# Tuning an antibody against Peptidase M52

The target is Peptidase M52 from Actinomycetes, possibly just one domain of it: MSTVIIGIGNTYRRDDGVGPVVAAAVGEQKLPGVRVVAGIEDPLSLLEVWPGAALAVLVDAAVASPPAPGRIHRIAAGEVTAPGGLSTHDLDIAGALALGRALGRAPERLVLFTVEAADTSHGIGLTPPVAAAVPQVVGAIMAEIGGFG

The starting binder is an antibody Fv: VH: DVQLQESGPSLVKPSQTLSLTCSVTGDSKRSKLWSWIRKFPGNRLEYMGFVLGKGTTYYNPSLKSRISITRDTSKNQYYLDLNSVTTEDTATYYCANNMPAYWGQGTLVTVSA VL: DIVLTQSPATLSVTPGNSVSLSCRASQSIDFFLHWYQQKSHESPRLLIKYAAERLSGIPSRFSGSGSGTDFTLSINSVETEDFGMYFCQQSLSLPWTFGGGTKLEIK

The two are predicted to dock like this:
């Protein structure tokens, strides 16, 4: 089974780097059939990364109001039903998936993990609650790969 | 932000190839999808096609393989070629990026004998 | 191709009044519907993406609603700079398609 783990975000913007951090941590496991791509900032770039995958797992930061920093959400492609519950970034990912499907350049399965951010100002390093979430997301990704692989 | 500008001929004869250039200035690194759109007399808009960053293209089937969209990343430009034009190709042509989020000013191209 | 039908074709309004512009899709496009404004001799400007998400810098008097096949752009208390053409566009299916437009003009 071909799996790609995609870290979305910018490591120079504090918690916006959680996607790349999680992706790098999964990459350190050196799992067969799993490739890792980090540092995707624009969702349309996914069209060049995810074709051919049986499973694509995206990891991204989320901003909520009120925030619960470190809170993890899992969204499968078929579970996106209400626009009012989606962030601007999630809508752009949904748009990229729709375009990918129309072009025949989409993964067979897509799962999105988000971690709610505390601080996305300029700077390196995750805030404590988001850093604490990283091992939990890595574990969830490993379960996702094993459950369908 | 990003600014786009179309350039090329304003008059083309039937059966010729219409060739347009889109020049991109500003922060183009966020532009991943590069489009051409045209507006016919009477305000009908048609999405013509796009090229992605690594060269993947999509062309509207209505253009029946007459269309080619290409990029030159070193010049920050992308191009439209529309072959075998007729008077029905008279339109204002726009380049645009992404959704499209940013549009050029448009250039009127008239096809007449 | 997905056909987008905009109505009315022309809408005459006195500044200060509110209006609603309709866009109907020939099949469900979920929330993949976007609204553009185009003034005379200008390029289109994206106002609203994904049915309801207003872009930064767009005045709050513009709002979008709807999902599936029926969508509305609302302009509360129309101002003189709002007159022009309005287009909807869908991005669910290729080719991406536009509606025929609604002309907003002074009454």
């Amino acid at each position: 089974m071909s799996t790609v783990i995609i870290g979305i975000g910018n490591t120079y913007r504090r918690d916006d780097g959680v996607g790349p951090v999680v992706a790098a941590a999964v990459g350190e496991q050196k799992l067969p059939g799993v490739r890792v791509v980090a540092g995707i900032e624009d969702p349309l770039s996914l069209l060049e990364v995810w074709p051919g995958a049986a499973l694509a797992v995206l990891v991204d930061a989320a901003v909520a109001s009120p925030p619960a920093p470190g809170r993890i959400h899992r969204i499968a492609a078929g579970e996106v039903t209400a626009p009012g519950g989606l962030s601007t970034h999630d809508l752009d990912i949904a748009g990229a998936l729709a375009l990918g499907r129309a072009l025949g350049r989409a993964p067979e399965r897509l799962v999105l993990f988000t971690v709610e951010a505390a601080d996305t100002s300029h700077g390196i390093g995750l805030t404590p609650p988001v850093a604490a979430a990283v091992p939990q997301v890595v574990g969830a990704i490993m379960a996702e790969i094993g459950g369908f692989g | 932000d990003v600014q786009l500008q179309e350039s090329g001929p304003s008059l083309v004869k039937p059966s010729q190839t219409l060739s347009l250039t889109c020049s991109v200035t500003g922060d183009s690194k966020r532009s991943k999808l590069w489009s051409w759109i045209r507006k016919f007399p009477g305000n009908r808009l048609e999405y013509m096609g796009f090229v992605l960053g690594k060269g993947t293209t999509y062309y509207n089937p209505s253009l029946k393989s007459r269309i080619s969209i290409t990029r030159d990343t070193s010049k920050n430009q992308y191009y439209l070629d529309l072959n075998s034009v007729t008077t029905e190709d008279t339109a204002t042509y726009y380049c645009a990026n992404n959704m499209p989020a940013y549009w050029g000013q448009g250039t009127l191209v008239t096809v007449s004998a | 191709d997905i056909v987008l039908t905009q109505s009315p074709a022309t809408l005459s309004v006195t500044p200060g009044n509110s209006v609603s512009l309709s866009c109907r899709a020939s099949q469900s496009i979920d929330f993949f519907l976007h609204w553009y404004q185009q003034k005379s001799h200008e390029s289109p400007r994206l106002l609203i993406k994904y049915a309801a998400e207003r872009l930064s810098g767009i005045p709050s008097r513009f709002s979008g609603s709807g999902s599936g096949t029926d969508f509305t752009l609302s302009i509360n208390s129309v101002e003189t700079e709002d007159f022009g053409m309005y287009f909807c566009q869908q991005s669910l299916s290729l080719p991406w398609t536009f509606g025929g437009g609604t002309k907003l003009e002074i009454k």

H: and L: mark the antibody's heavy and light chains, and unprefixed residues belong to the target. Numbering is sequential along each chain. Every structure and binding effect here is inferred by computation, not observed.

The Fv sits across a leucine-rich helical surface. Its heavy chain covers L44, L47, E48 and R105, its light chain covers V80, P83 and the stretch from L91 to A98, and both meet over L99 and L103. Each variant is compared with the baseline, the best design so far.

## 1. H:F50I + L:L94F

H:F50 in CDR-H2 rests on L99 and L103, while L:L94 in CDR-L3 touches both plus A102. What is the net effect of mutating the two?

Prediction: A large loss in binding.

No reliable pose emerges. Both replacements are hydrophobic, so shape may matter here, though either could be responsible.

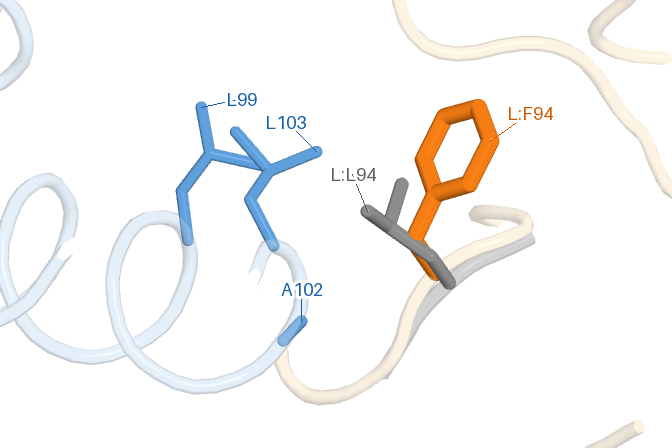
L:L94F laid onto the earlier design's pose by L99, A102 and L103, with the old side chain gray, the new one orange and target residues blue. In every panel, a dashed line is a polar contact in that particular model; the text counts only contacts that most of the models share.

## 2. L:Y50W

L:Y50 in CDR-L2 lies against L91, D92 and G95. Does tryptophan gain or lose affinity?

Prediction: It loses affinity.

Tryptophan keeps all three neighbors and adds a hydrogen bond to D92, so the contacts don't explain the loss.

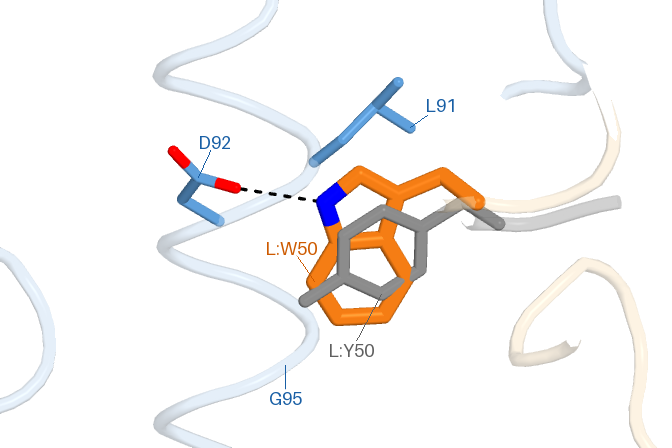
L:Y50W with L91, D92 and G95.

## 3. H:N98D + H:M99F

In CDR-H3, H:N98 leans on L44 and H:M99 has no consistent contact. Would you expect this pair to loosen the hold?

Prediction: No, it tightens it.

H:F99 settles against L44 and G95, while H:D98 only grazes L44 and H:K32 lets go of it. The ring plausibly covers exposed nonpolar surface, but neither mutation is tested alone. Both enter the baseline.

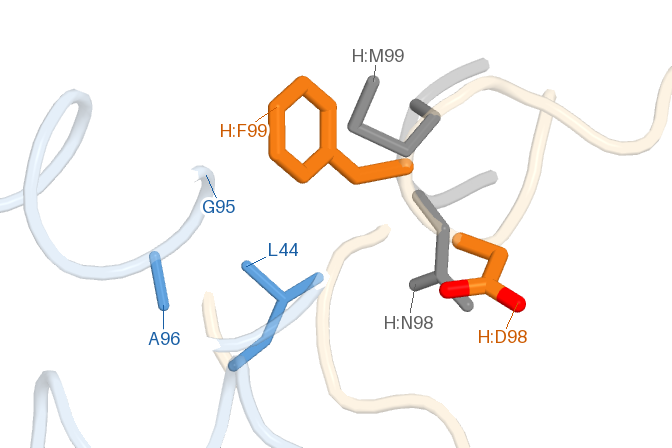
H:N98D + H:M99F with L44, G95 and A96.

## 4. H:R30M + H:L52P

H:R30 in CDR-H1 brushes D42, and H:L52 in CDR-H2 meets L47. Is this pair tolerated?

Prediction: No, much affinity is lost.

The model finds no convincing pose. Proline may distort CDR-H2, and losing a positive charge near D42 could also contribute.

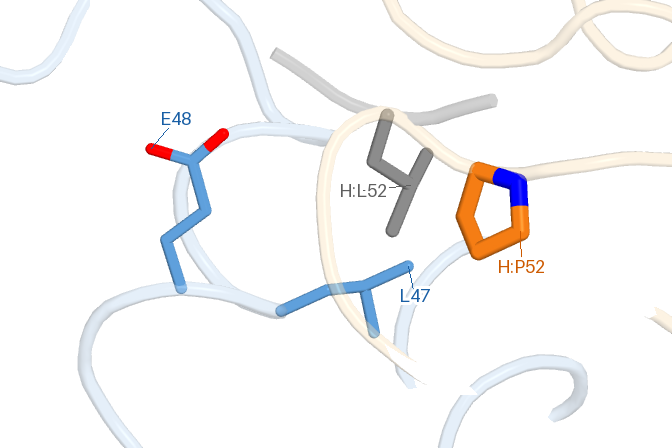
H:L52P with L47 and E48.

## 5. H:S31H + H:F50Y

H:S31 in CDR-H1 grazes D42, and H:F50 covers L99 and L103. Does this pair affect binding?

Prediction: It seems to, as binding weakens sharply.

The pose becomes uncertain. Tyrosine's hydroxyl may sit poorly among leucines, although the histidine cannot be ruled out.

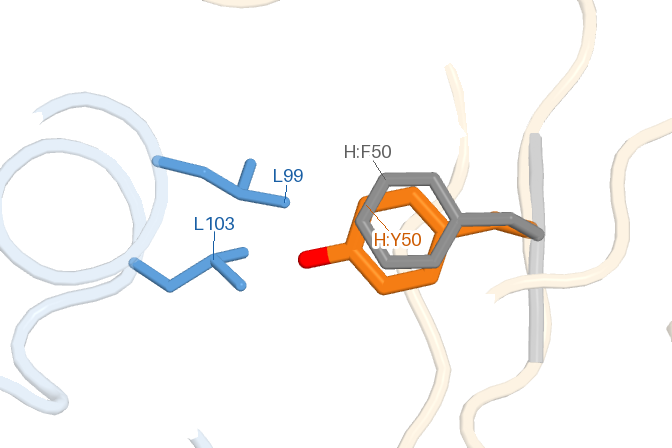
H:F50Y laid onto the earlier design's pose by L99 and L103.

## 6. H:R30L + L:L94F

H:R30 is at the fringe near D42, while L:L94 nestles against L99, A102 and L103. Would these mutations strengthen the grip?

Prediction: No, they greatly weaken it.

Again there is no dependable pose. L:L94F has now featured in two large losses, suggesting crowding, but so has replacing H:R30.

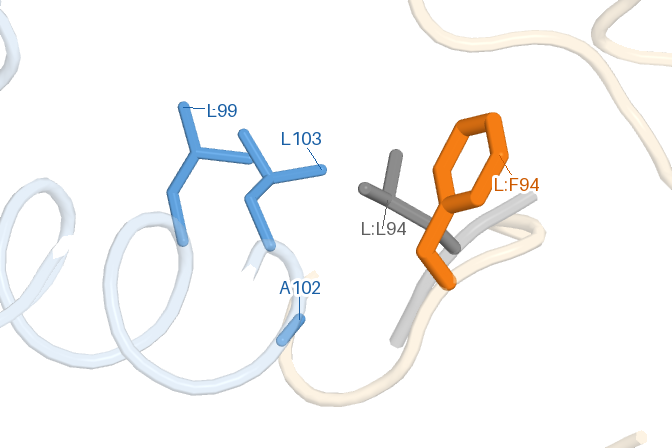
L:L94F with L99, A102 and L103.

## 7. H:S31R

H:S31 makes only glancing contact with D42. What is the net effect of arginine here?

Prediction: Essentially no effect on binding.

Despite the opposite charges, H:R31 forms no lasting contact with D42 or any other target residue. It probably stays in solvent.

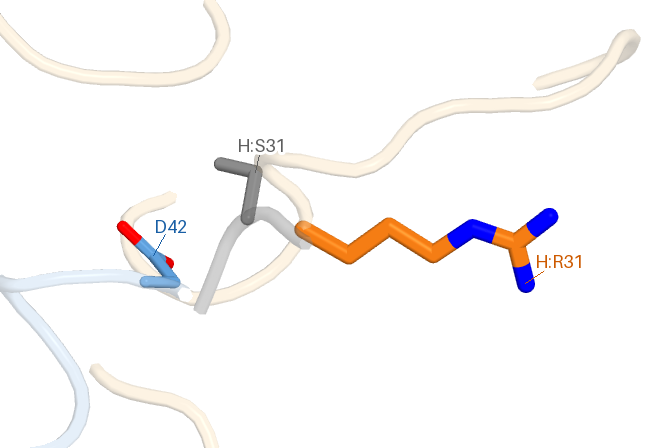
H:S31R with D42.

## 8. H:T56N + L:F31M

H:T56 in CDR-H2 touches R105. L:F31 in CDR-L1 spans V80, T81, P83, L91 and A94. Does this variant gain or lose affinity?

Prediction: It loses a great deal.

H:N56 only skims R105, and L:M31 keeps just a light touch on L91. L:Y50 leaves G95, though H:D98 closes on L44. Losing the broad ring between loop and helix is the likelier cause, but it is not isolated.

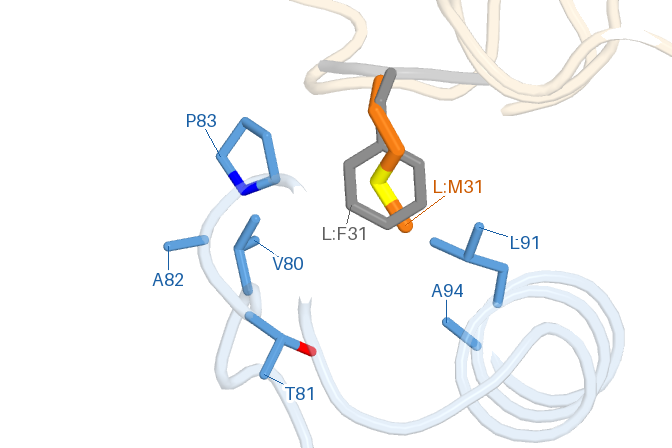
L:F31M with V80, T81, A82, P83, L91 and A94.

## 9. H:L52W + H:K54Y

In CDR-H2, H:L52 contacts L47 and H:K54 lies along E48. Would you expect two aromatics to loosen the hold?

Prediction: Yes, considerably.

The antibody can no longer be placed with confidence. Two bulky rings may be more than this edge can accommodate.

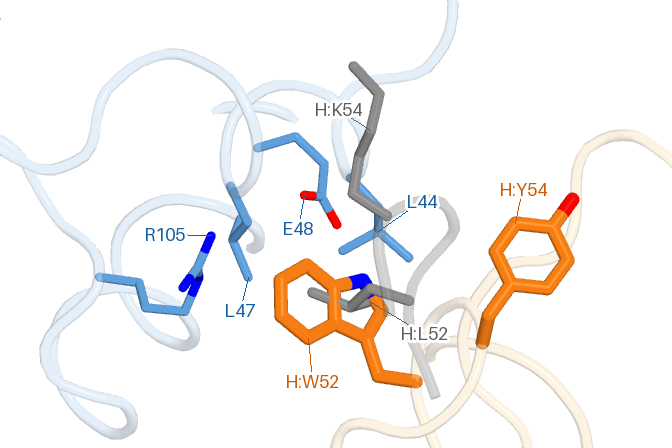
H:L52W + H:K54Y with L44, L47, E48 and R105.

## 10. H:T56D

H:T56 rests against R105, in a target loop. Is aspartate tolerated?

Prediction: Yes, and affinity even improves.

H:D56 forms a salt bridge with R105, and H:K32 regains L44. Pairing opposite charges is the likely benefit, and with only one mutation the credit is clear. H:T56D joins the baseline.

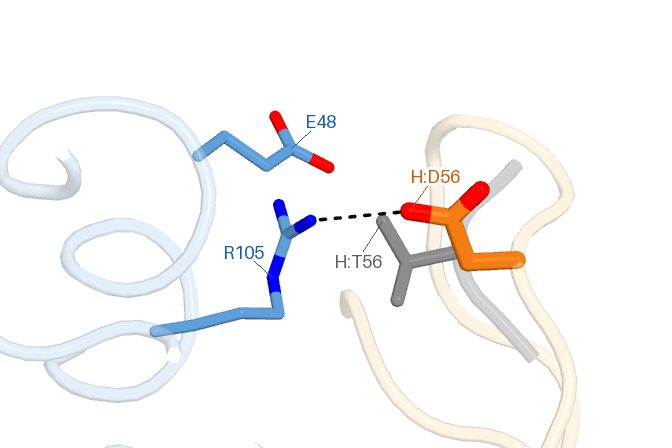
H:T56D with E48 and R105.

## 11. H:L33F + L:K49S

H:L33 in CDR-H1 sits on L44, and framework residue L:K49 forms a salt bridge with D92. Does changing them affect binding?

Prediction: It seems to, with binding far weaker.

Neither new residue holds a contact, and the antibody shifts. H:K32 loses L44, H:F50 loses L99 and L:F31 loses A94. Extra bulk, the missing salt bridge or both could be dislodging it.

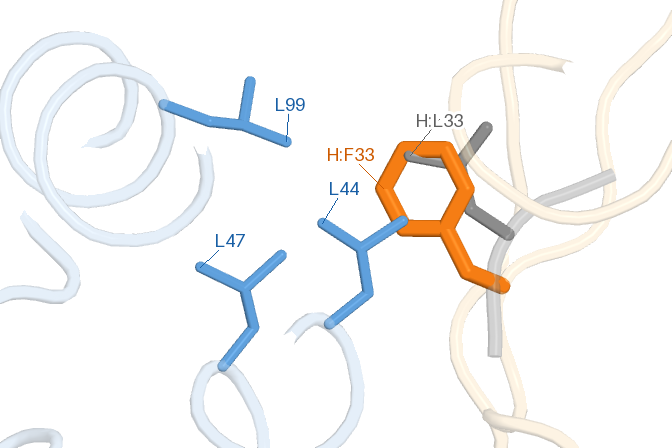
H:L33F with L44, L47 and L99.

## 12. H:F50L + H:L52G

H:F50 lies on L99 and L103, while H:L52 now just brushes L47, L103 and R105. Would smaller residues strengthen the grip?

Prediction: No, it becomes much weaker.

No trustworthy pose remains. Trimming both side chains may leave a gap over the leucines, and glycine could make the loop floppier.

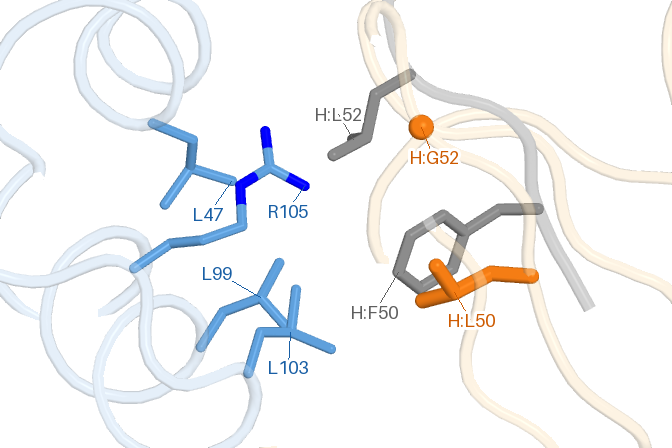
H:F50L + H:L52G with L47, L99, L103 and R105.

## 13. H:F50V + L:Y50S

H:F50 covers L99 and L103. L:Y50 contacts L91, D92 and G95 and hydrogen-bonds to the L91 backbone. What is the net effect of replacing both rings?

Prediction: A large loss in binding.

The pose is unresolved, plausibly because two patches lose their cover. Every H:F50 replacement so far accompanies a large loss, though always alongside another mutation.

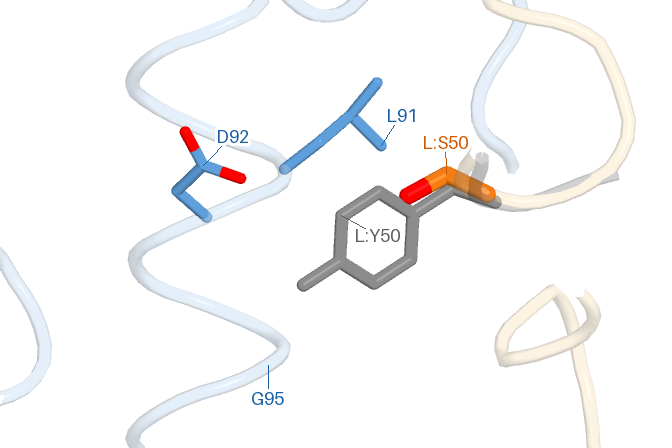
L:Y50S laid onto the earlier design's pose by L91, D92 and G95.

## 14. H:S31N

H:S31 still sits at the rim, just reaching D42. Does asparagine gain or lose affinity?

Prediction: Neither, as affinity is about unchanged.

H:N31 makes the same faint contact. With arginine also neutral, this position appears to contribute little.

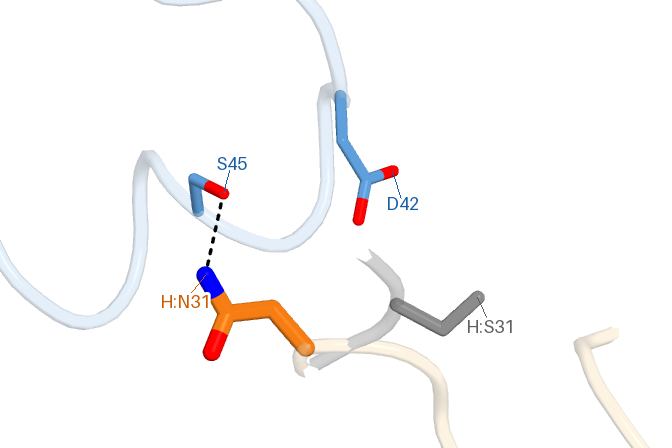
H:S31N with D42 and S45.

## 15. H:K54D + L:E53V

H:K54 lies along E48. L:E53 in CDR-L2 hydrogen-bonds to T88 and touches L91. Would you expect this pair to loosen the hold?

Prediction: No, it tightens it.

H:D54 gives R105 a second salt bridge, L:V53 only grazes T88 and L91, and H:F99 reaches L99. The new charge pair may explain the gain, as may removing an acid near D92. Both mutations are kept.

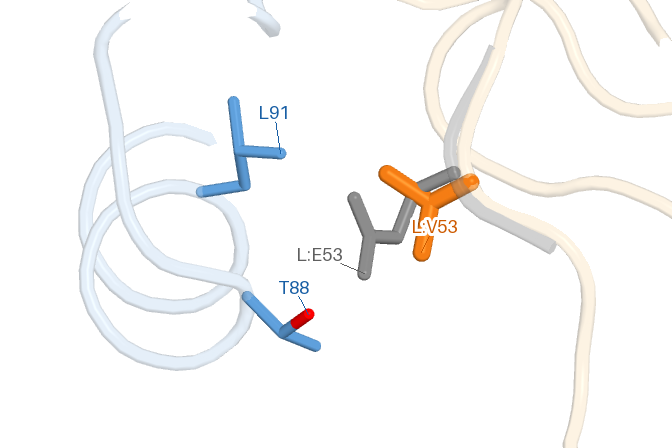
L:E53V with T88 and L91.

## 16. H:F99I + L:K49R

H:F99 contacts L44, G95 and L99, and L:K49 pairs with D92. Is this variant tolerated?

Prediction: Yes, with affinity about unchanged.

L:R49 preserves the salt bridge, but H:I99 has no stable contact and L:Y50 loses its packing on D92. H:K32 picks up S45 and H:D98 picks up L44, perhaps compensating. The H:F99 ring seems dispensable in this combination, and the baseline stands.

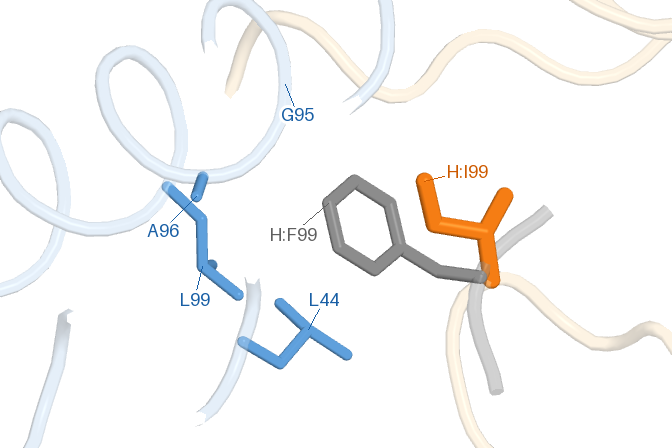
H:F99I with L44, G95, A96 and L99.

## 17. H:P100L + L:I29V

Neither H:P100 in CDR-H3 nor L:I29 in CDR-L1 keeps contact with the target. Does mutating them affect binding?

Prediction: It seems to, as binding improves.

The new residues also stay off the target. Elsewhere, H:D98 meets L44, H:F99 trades L99 for D92, and L:Y50 leaves G95 but hydrogen-bonds to D92. The effect is presumably indirect, perhaps through loop shape. Both mutations carry forward.

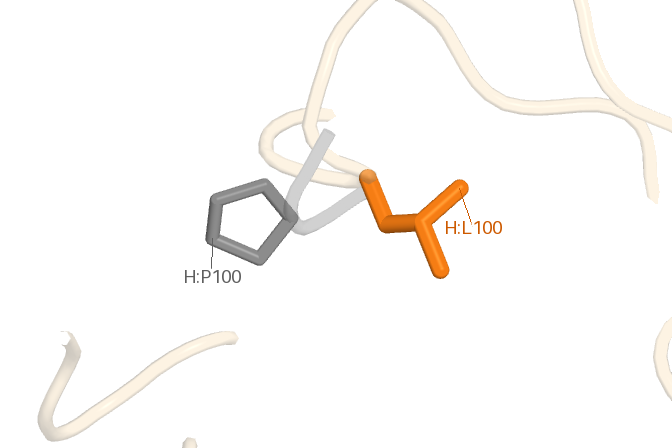
H:P100L, with no target residue close enough to be drawn.

## The resulting design

The best design overall is variant 17: VH: DVQLQESGPSLVKPSQTLSLTCSVTGDSKRSKLWSWIRKFPGNRLEYMGFVLGDGDTYYNPSLKSRISITRDTSKNQYYLDLNSVTTEDTATYYCANDFLAYWGQGTLVTVSA VL: DIVLTQSPATLSVTPGNSVSLSCRASQSVDFFLHWYQQKSHESPRLLIKYAAVRLSGIPSRFSGSGSGTDFTLSINSVETEDFGMYFCQQSLSLPWTFGGGTKLEIK

It carries H:K54D + H:T56D + H:N98D + H:M99F + H:P100L + L:I29V + L:E53V. It is predicted to bind far better than the start, with a confidently modelled interface.

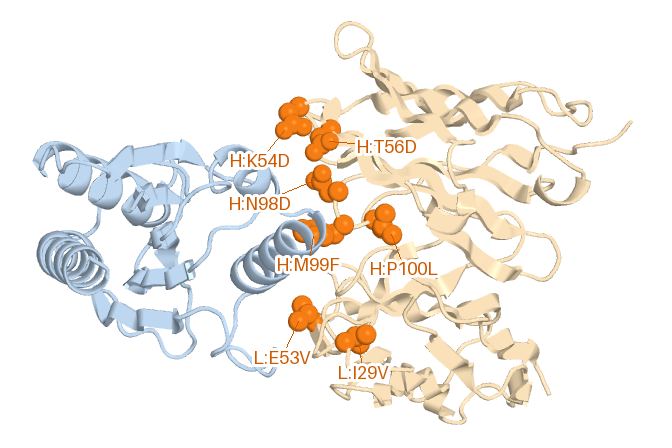
The final complex, with the target pale blue, the binder pale orange and side chains that differ from the start as orange spheres.

## What this target wants

The predictions favor closely fitted hydrophobic side chains over the helices. H:F50, L:L94 and L:W96 cover L99, the first two reaching L103 as well. H:L33 and H:F99 meet L44, and H:L52 meets L47. On the other flank, they favor L:F31 across the V80 to P83 loop and tyrosine over tryptophan at L:50.

Around this core they favor complementary charges: aspartates at H:54 and H:56 for R105, and lysine or arginine at L:49 for D92. H:31 accepts serine, asparagine or arginine. H:D98 sits near the like-charged D42, so its presence doesn't show that an acid is ideal there.

The predictions argue against replacing H:F50, H:L52 or H:R30, enlarging L:L94 or H:L33, losing the rings at L:31 and L:50, or removing the charge at L:49. These warnings come from paired mutations, so each marks a risk and does not establish an individual cause.